# Side-chain replacements in a nanobody against a molybdopterin synthase subunit

The target is the molybdopterin synthase sulfur carrier subunit from Paenibacillus.

Target sequence: MQLRIQLFAGLTEQIGASTIDVSITDRDTELTSAGLMRLLSQKYPQAASLLASSFVAVNQAYADQEQRIHEGDEIAVIPPVSGG

Starting nanobody, numbered sequentially along the chain: QVQLVESGGGSVQAGGSLRLSCAASGSISSIRTMGWFRQAPGKEREGVAALIIDINFPYYANSVKGRFTVSLDNAKNTVYLQMNSLKPEDTALYYCAAGLRTSKDPPKESEYAYWGQGTQVTVSA

All structures and binding effects here are computed predictions, not experimental measurements.

## Variant 1: P58->F, Y59->E and K104->E

The predicted interaction made by the P58->F, Y59->E and K104->E variant loses much strength against the starting design, which serves as the reference until a variant improves on it.

In the binder's CDR2, P58 grazes target Q60 and Y59 lies against target F55 and Y62, while K104 in CDR3 rests on target S53. The variant cannot be placed reliably on the target. Losing an aromatic face and adding negative charge could both be costly, but the effects cannot be separated. No replacement is kept.

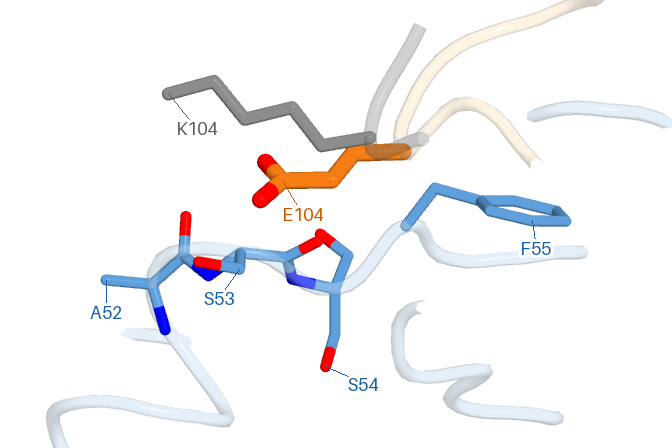
K104->E near target A52, S53, S54 and F55, with the variant laid onto the earlier design's pose, the old side chain gray, the new one orange and target residues blue. In every panel, a dashed line is a polar contact in that particular model; some don't hold up in repeat predictions, and the text doesn't count them.

## Variant 2: R101->Q

Were the binder to take on R101->Q, the predicted result would be a loss of binding.

This CDR3 arginine only brushes target V81, and the glutamine variant has no dependable binding geometry. The replacement removes a positive charge, but so marginal a contact does not explain the loss. Arginine stays.

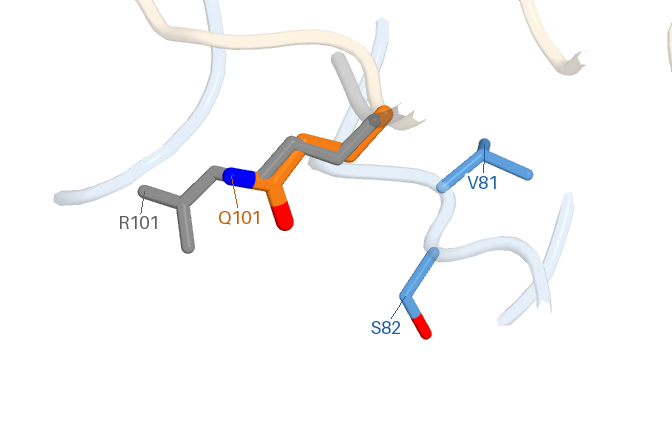
R101->Q beside target V81 and S82.

## Variant 3: K104->M

Given K104->M, the model would expect binding that is greatly diminished.

Methionine keeps a long, flexible chain like the one lysine lays against target S53, yet the complex becomes uncertain. This suggests that the charged amino group matters, although the contact with the serine does not show why. Lysine is retained.

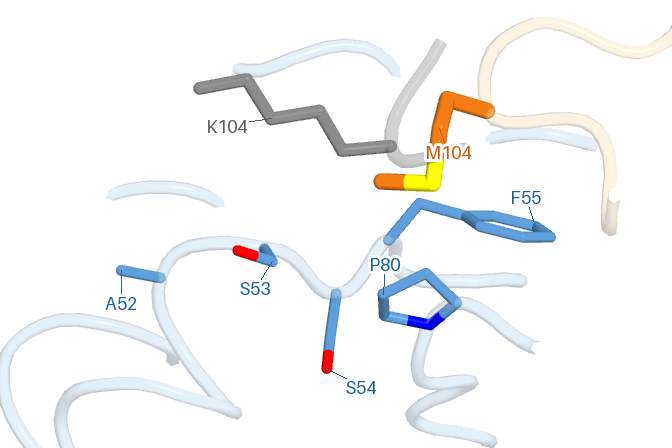
K104->M with target A52, S53, S54, F55 and P80.

## Variant 4: I55->V

For the I55->V variant, we'd expect binding to be much weaker than the reference's.

Binder I55, in CDR2, sits against the nonpolar side chains of target F8 and I78. Valine is also branched and hydrophobic but has one carbon fewer, and with it no trustworthy complex emerges. Isoleucine, which is kept, probably supplies the reach needed to span this patch.

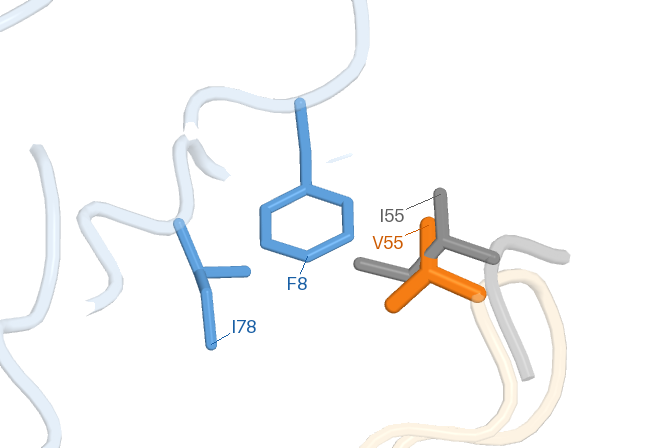
I55->V next to target F8 and I78.

## Variant 5: D54->E, T102->S and D105->R

Judged against the reference, the modelled hold of the D54->E, T102->S and D105->R variant is far looser.

Binder D54 skims target V81 from CDR2. In CDR3, T102 hydrogen-bonds to the backbone of that same valine, and D105 to target Y62. The new contacts cannot be assigned with confidence. Reversing the charge at position 105 is the most drastic change chemically, but any of the three could contribute, and all are dropped.

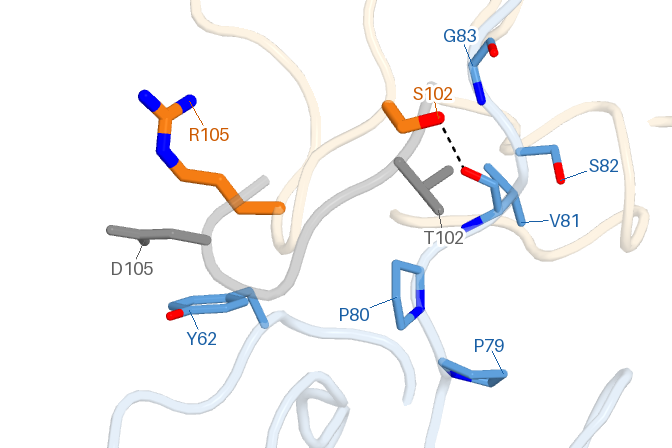
T102->S and D105->R with target Y62 and the stretch from P79 to G83.

## Variant 6: D105->V

The computed interaction made by the D105->V variant loses strength against the reference.

Valine's hydrocarbon side chain cannot take over aspartate's hydrogen bond to target Y62. The variant's placement is unresolved, so the loss of this polar pairing is only a likely explanation. The reference is unchanged.

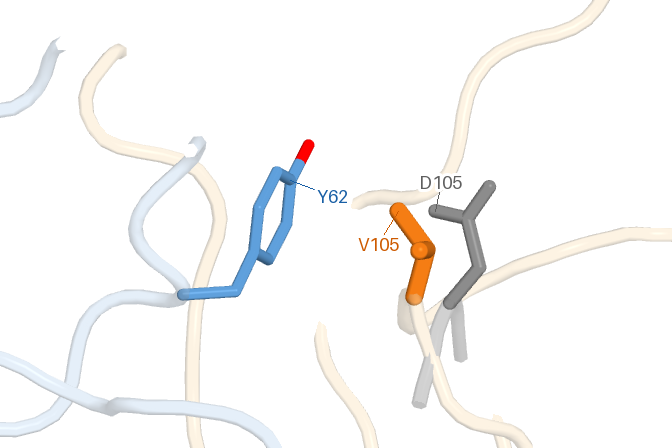
D105->V beside target Y62.

## Variant 7: R32->Y, I52->Q and K104->R

Were the binder to take on R32->Y, I52->Q and K104->R, the expected result would be a large loss of binding.

Binder R32 in CDR1 lies along target S82 and G83, binder I52 in CDR2 meets target F55, and binder K104 meets target S53. The variant finds no convincing orientation. A polar amide may be a poor partner for the phenylalanine ring, though the other replacements could matter as much. None is carried forward.

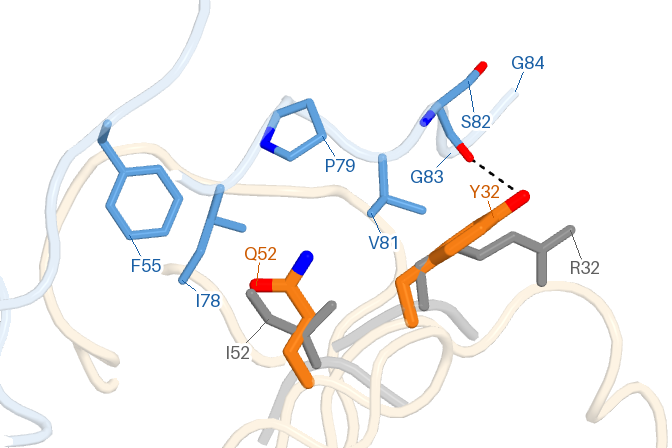
R32->Y and I52->Q with target F55, I78, P79 and V81 to G84.

## Variant 8: R32->V

Given R32->V, the model would expect improved binding.

Where arginine touches target S82 and G83, valine touches target V81 and S82. A compact nonpolar group plausibly suits this uncharged tail better than a long, charged one. Elsewhere, binder Y59 loses contact with target Y62. This variant becomes the reference.

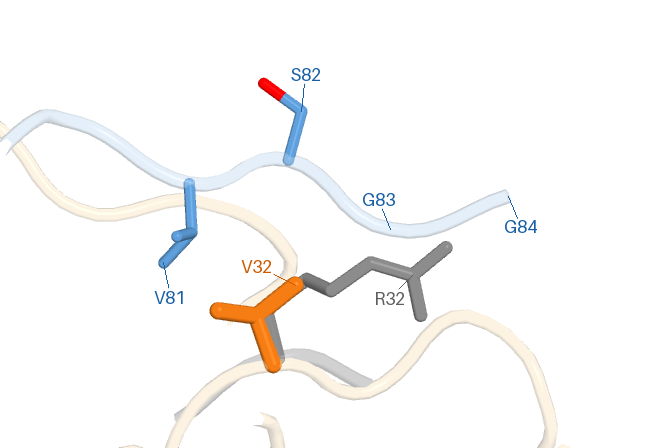
R32->V alongside target V81, S82, G83 and G84.

## Variant 9: T33->E, F57->Y and T102->S

For the T33->E, F57->Y and T102->S variant, we'd expect binding to be weaker than the reference's.

Binder position 33, in CDR1, has no stable target contact before or after. Tyrosine at CDR2 position 57 covers target F8, A57, A76 and I78 just as phenylalanine does, and serine keeps threonine's hydrogen bonding and packing with target V81.

The differences lie elsewhere. Binder K65 gains contact with target A61, but binder I55 parts from target I78, binder P107 parts from target Y62, and binder K104 loses a hydrogen bond to the target A52 backbone. These losses may explain the outcome without identifying the replacement responsible. The variant is set aside.

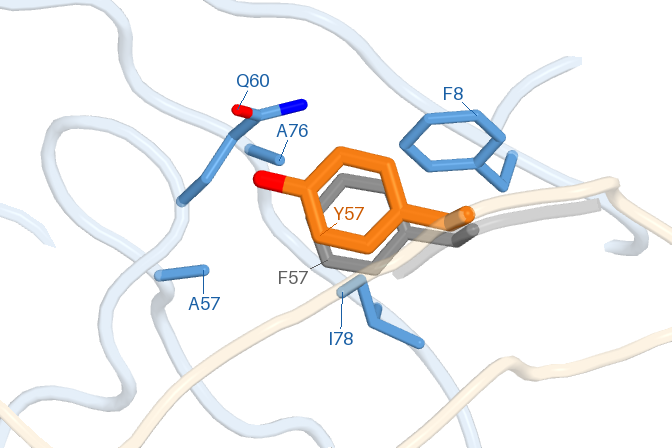
F57->Y among target F8, A57, Q60, A76 and I78.

## Variant 10: F57->Y, Y59->L and T102->S

Judged against the reference, the predicted hold of the F57->Y, Y59->L and T102->S variant is firmer.

Binder Y57 covers the same hydrophobic patch, and L59 takes over the contact with target F55. Binder S102 still hydrogen-bonds to the target V81 backbone, but gives up the main-chain pairing and leans on target P80 instead. Binder I52 gains contact with target I78, while binder Y60 stops packing against target Q60 and binder L100 loses a main-chain hydrogen bond with target G83.

The comparison with variant 9 points to the leucine, the absence of T33->E, or both. All three replacements enter the reference.

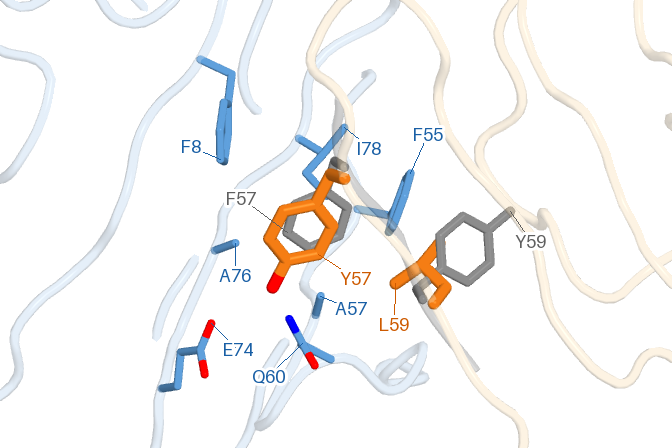
F57->Y and Y59->L with target F8, F55, A57, Q60, E74, A76 and I78.

## Variant 11: D54->A

The modelled interaction made by the D54->A variant gains strength over the reference.

Aspartate makes only glancing contact with target S82 and G83, whereas alanine settles against target V81. A methyl group can approach valine without the cost of stripping water from a carboxylate, which may account for the gain. The replacement is carried forward.

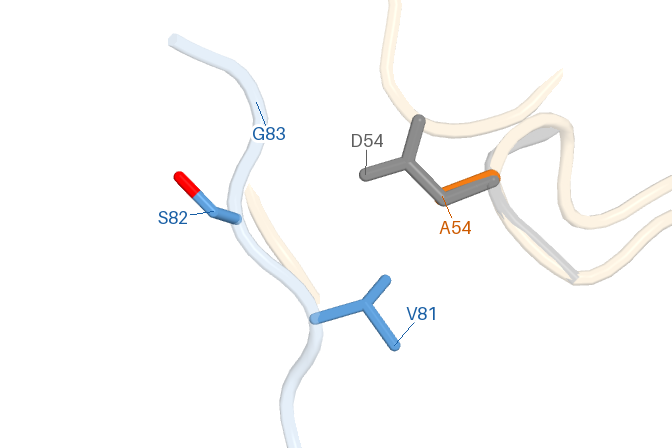
D54->A near target V81, S82 and G83.

## Variant 12: S29->N, I52->G and I55->D

Were the binder to take on S29->N, I52->G and I55->D, a large loss of binding would be predicted.

In CDR1, asparagine loses serine's faint contact with target G83. Glycine gives up the packing of binder I52 against target F55 and I78, and binder D55 reaches target F8 but no longer I78. Among other shifts, binder Y57 gains a hydrogen bond to target E74. Removing both isoleucines from a nonpolar surface is the likely cost, though their shares are unknown. The reference stands.

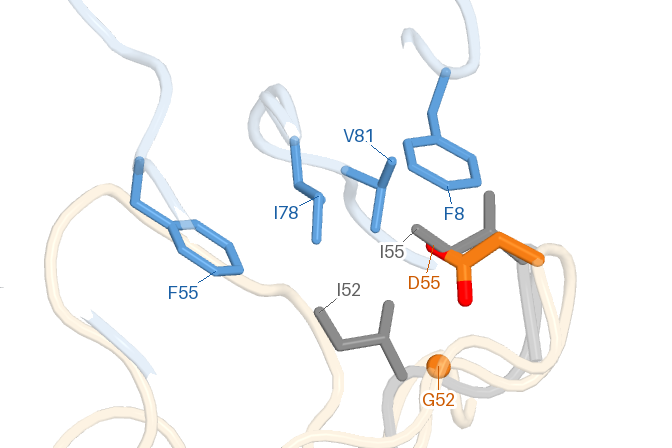
I55->D and I52->G with target F8, F55, I78 and V81.

## Variant 13: S102->L

Given S102->L, the model would expect diminished binding.

Leucine contacts target F55 and V81 and pairs with the valine's main chain, but serine's side-chain hydrogen bond and its contact with target P80 disappear. Binder I52 also loses contact with target F55. The larger group appears to sacrifice a polar interaction while competing with a neighbour for the same ring. Serine is kept.

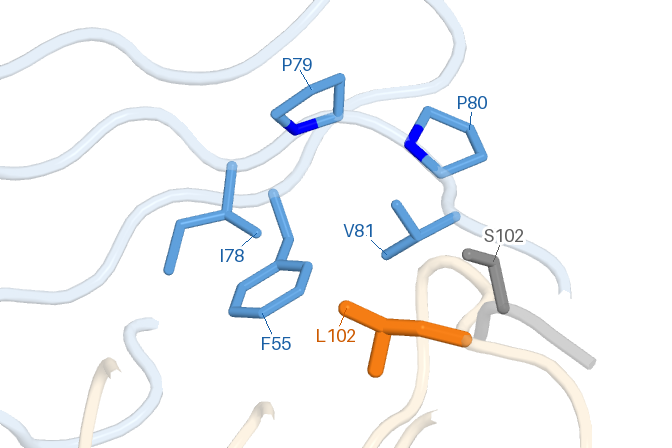
S102->L with target F55 and I78 to V81.

## Variant 14: L59->Y

For the L59->Y variant, we'd expect binding to be far weaker than the reference's.

Binder L59 now touches both F55 and A61 of the target, and restoring the original tyrosine leaves the complex poorly defined. This reversal isolates one replacement from variant 10 and supports a contribution from leucine in the present sequence, perhaps because it fits more easily than a rigid ring. Leucine stays.

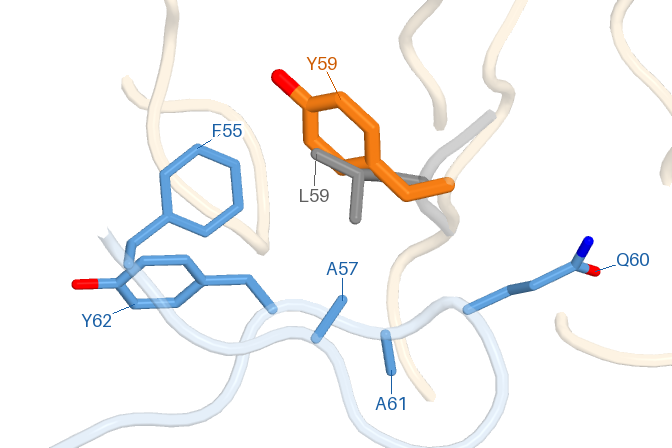
L59->Y, laid onto the earlier design's pose, with target F55, A57, Q60, A61 and Y62.

## Variant 15: Y57->W

Judged against the reference, the Y57->W variant's computed hold on the target is much looser.

Tryptophan retains target F8, A57, A76 and I78 and extends to target Q6, Q60 and E74. Hydrogen bonding to target Y62 moves from the backbone of binder K104 to that of binder A49 and A50. The bulky indole may crowd the polar rim of the patch and shift the binder, so that wider contact comes with a poorer fit. Tyrosine is retained.

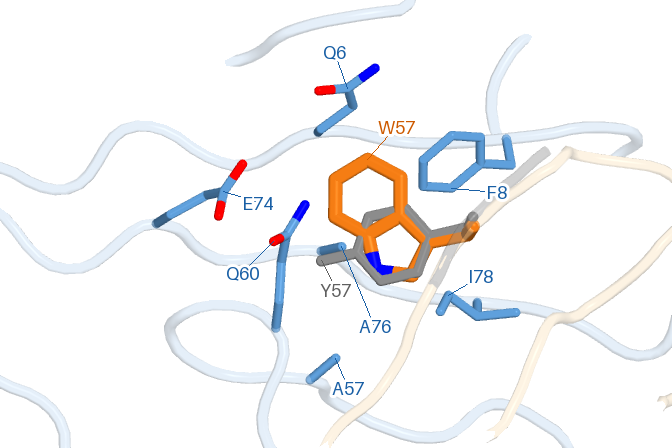
Y57->W among target Q6, F8, A57, Q60, E74, A76 and I78.

## Variant 16: D105->V

The predicted interaction made by the D105->V variant loses strength against the current reference.

Aspartate now only grazes target Y62, and valine has no lasting contact at all. The binder's K104 backbone loses its hydrogen bond to that tyrosine, and binder S102 leaves target P80, despite added packing by binder V32 and Y60. Together with variant 6, this suggests that the acidic residue helps position CDR3. Valine is again set aside.

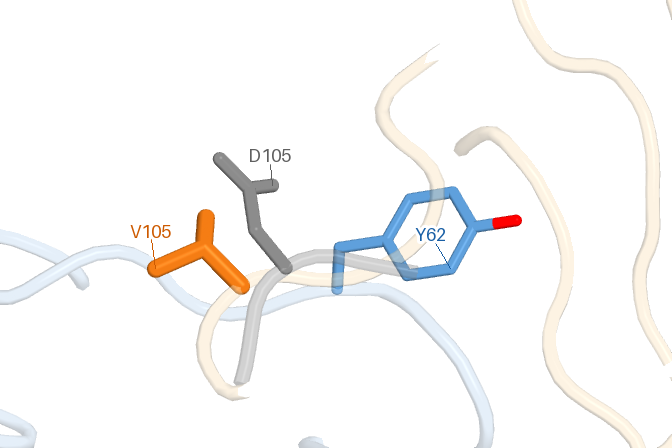
D105->V and target Y62.

## Variant 17: I55->A

Were the binder to take on I55->A, the computed result would be a severe loss of binding.

Alanine still touches target F8 but falls short of target I78, and small rearrangements around binder V32 and Y57 evidently do not compensate. As with valine and aspartate here, the result is consistent with a need for a nonpolar chain that bridges both target residues. Isoleucine remains.

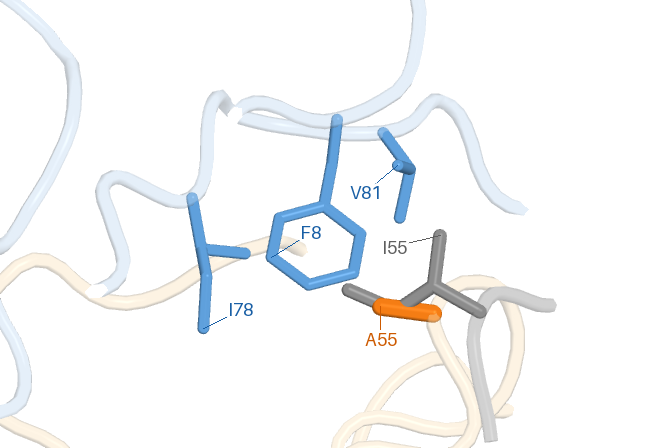
I55->A with target F8, I78 and V81.

## Variant 18: D105->E

Given D105->E, the model would expect binding to improve.

Glutamate keeps the negative charge and adds a methylene group, turning a marginal contact with target Y62 into steady packing. That extra reach probably underlies the gain, which comes even though binder I52 loses contact with target I78. The variant becomes the reference.

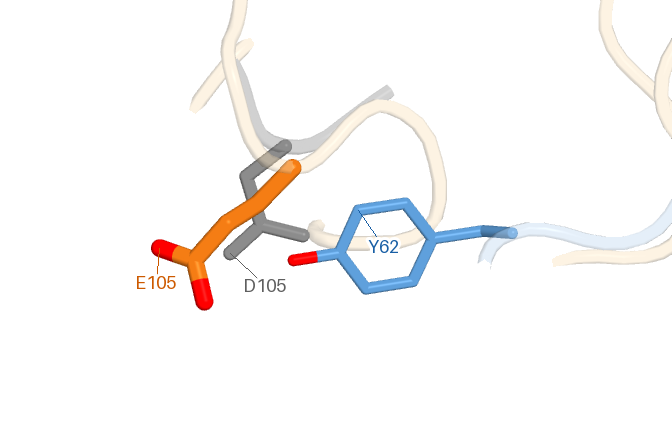
D105->E beside target Y62.

## Variant 19: L59->Y

For L59->Y in the binder carrying E105, we'd expect binding to be much weaker than the reference's.

Tyrosine keeps leucine's contact with target F55 but not with target A61. Binder A54 and S102 stop packing against target V81 and P80, respectively, and binder K65 loses its hydrogen bond to the target N59 backbone. Binder Y60 and S102 regain some earlier contacts, but the ring seems to unsettle the fit well beyond its own site. Leucine is kept.

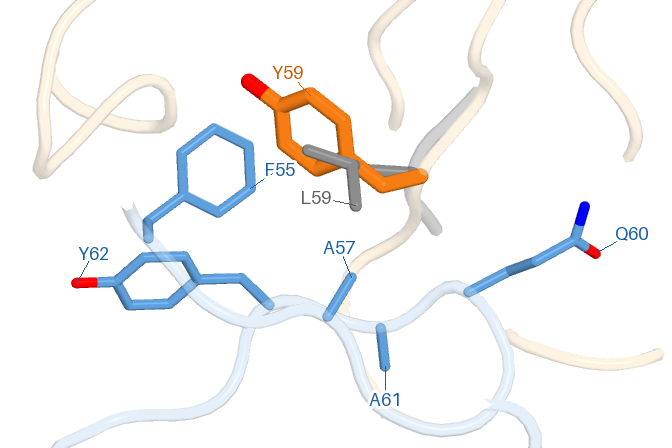
L59->Y among target F55, A57, Q60, A61 and Y62.

## The resulting design

The best design is variant 18, which carries R32->V, D54->A, F57->Y, Y59->L, T102->S and D105->E. Its interface is modelled with confidence, and its predicted binding is far better than the starting nanobody's.

Final sequence: QVQLVESGGGSVQAGGSLRLSCAASGSISSIVTMGWFRQAPGKEREGVAALIIAINYPLYANSVKGRFTVSLDNAKNTVYLQMNSLKPEDTALYYCAAGLRSSKEPPKESEYAYWGQGTQVTVSA

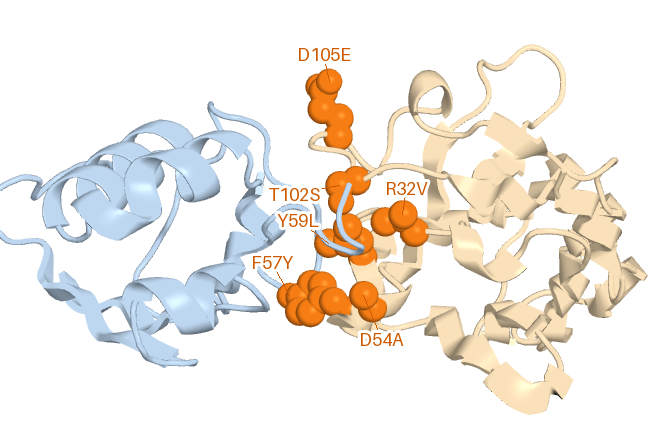
The whole final complex, with the target pale blue, the binder pale orange and side chains that differ from the start as orange spheres.

## What the target wants from a binder

The predictions favor a closely fitted hydrophobic CDR2 over target F8, F55, A57, A76 and I78. In the binder, this means isoleucine at 55, leucine at 59 and a single aromatic ring at 57, where tyrosine and phenylalanine are never compared in isolation. Binder I52 adds contact with target F55. Near the target's tail, the smaller nonpolar alanine at binder position 54 and valine at 32 are preferred to the original charged residues, although the valine has no steady contact in the final complex.

In CDR3, the predictions favor a small hydroxyl side chain at 102 for the target V81 backbone, lysine at 104 for target A52 and S53, and glutamate at 105, which joins binder P106 and P107 around target Y62. The binder's framework residues Y60 and K65 add hydrogen bonds to the backbone of target Q60 and N59, respectively.

They disfavor shortening binder I55, placing tryptophan at 57 or leucine at 102, restoring tyrosine at 59, and the uncharged replacements tried at 101, 104 and 105. On this surface, predicted binding appears to depend more on well-matched side-chain size and polarity than on touching more of the target.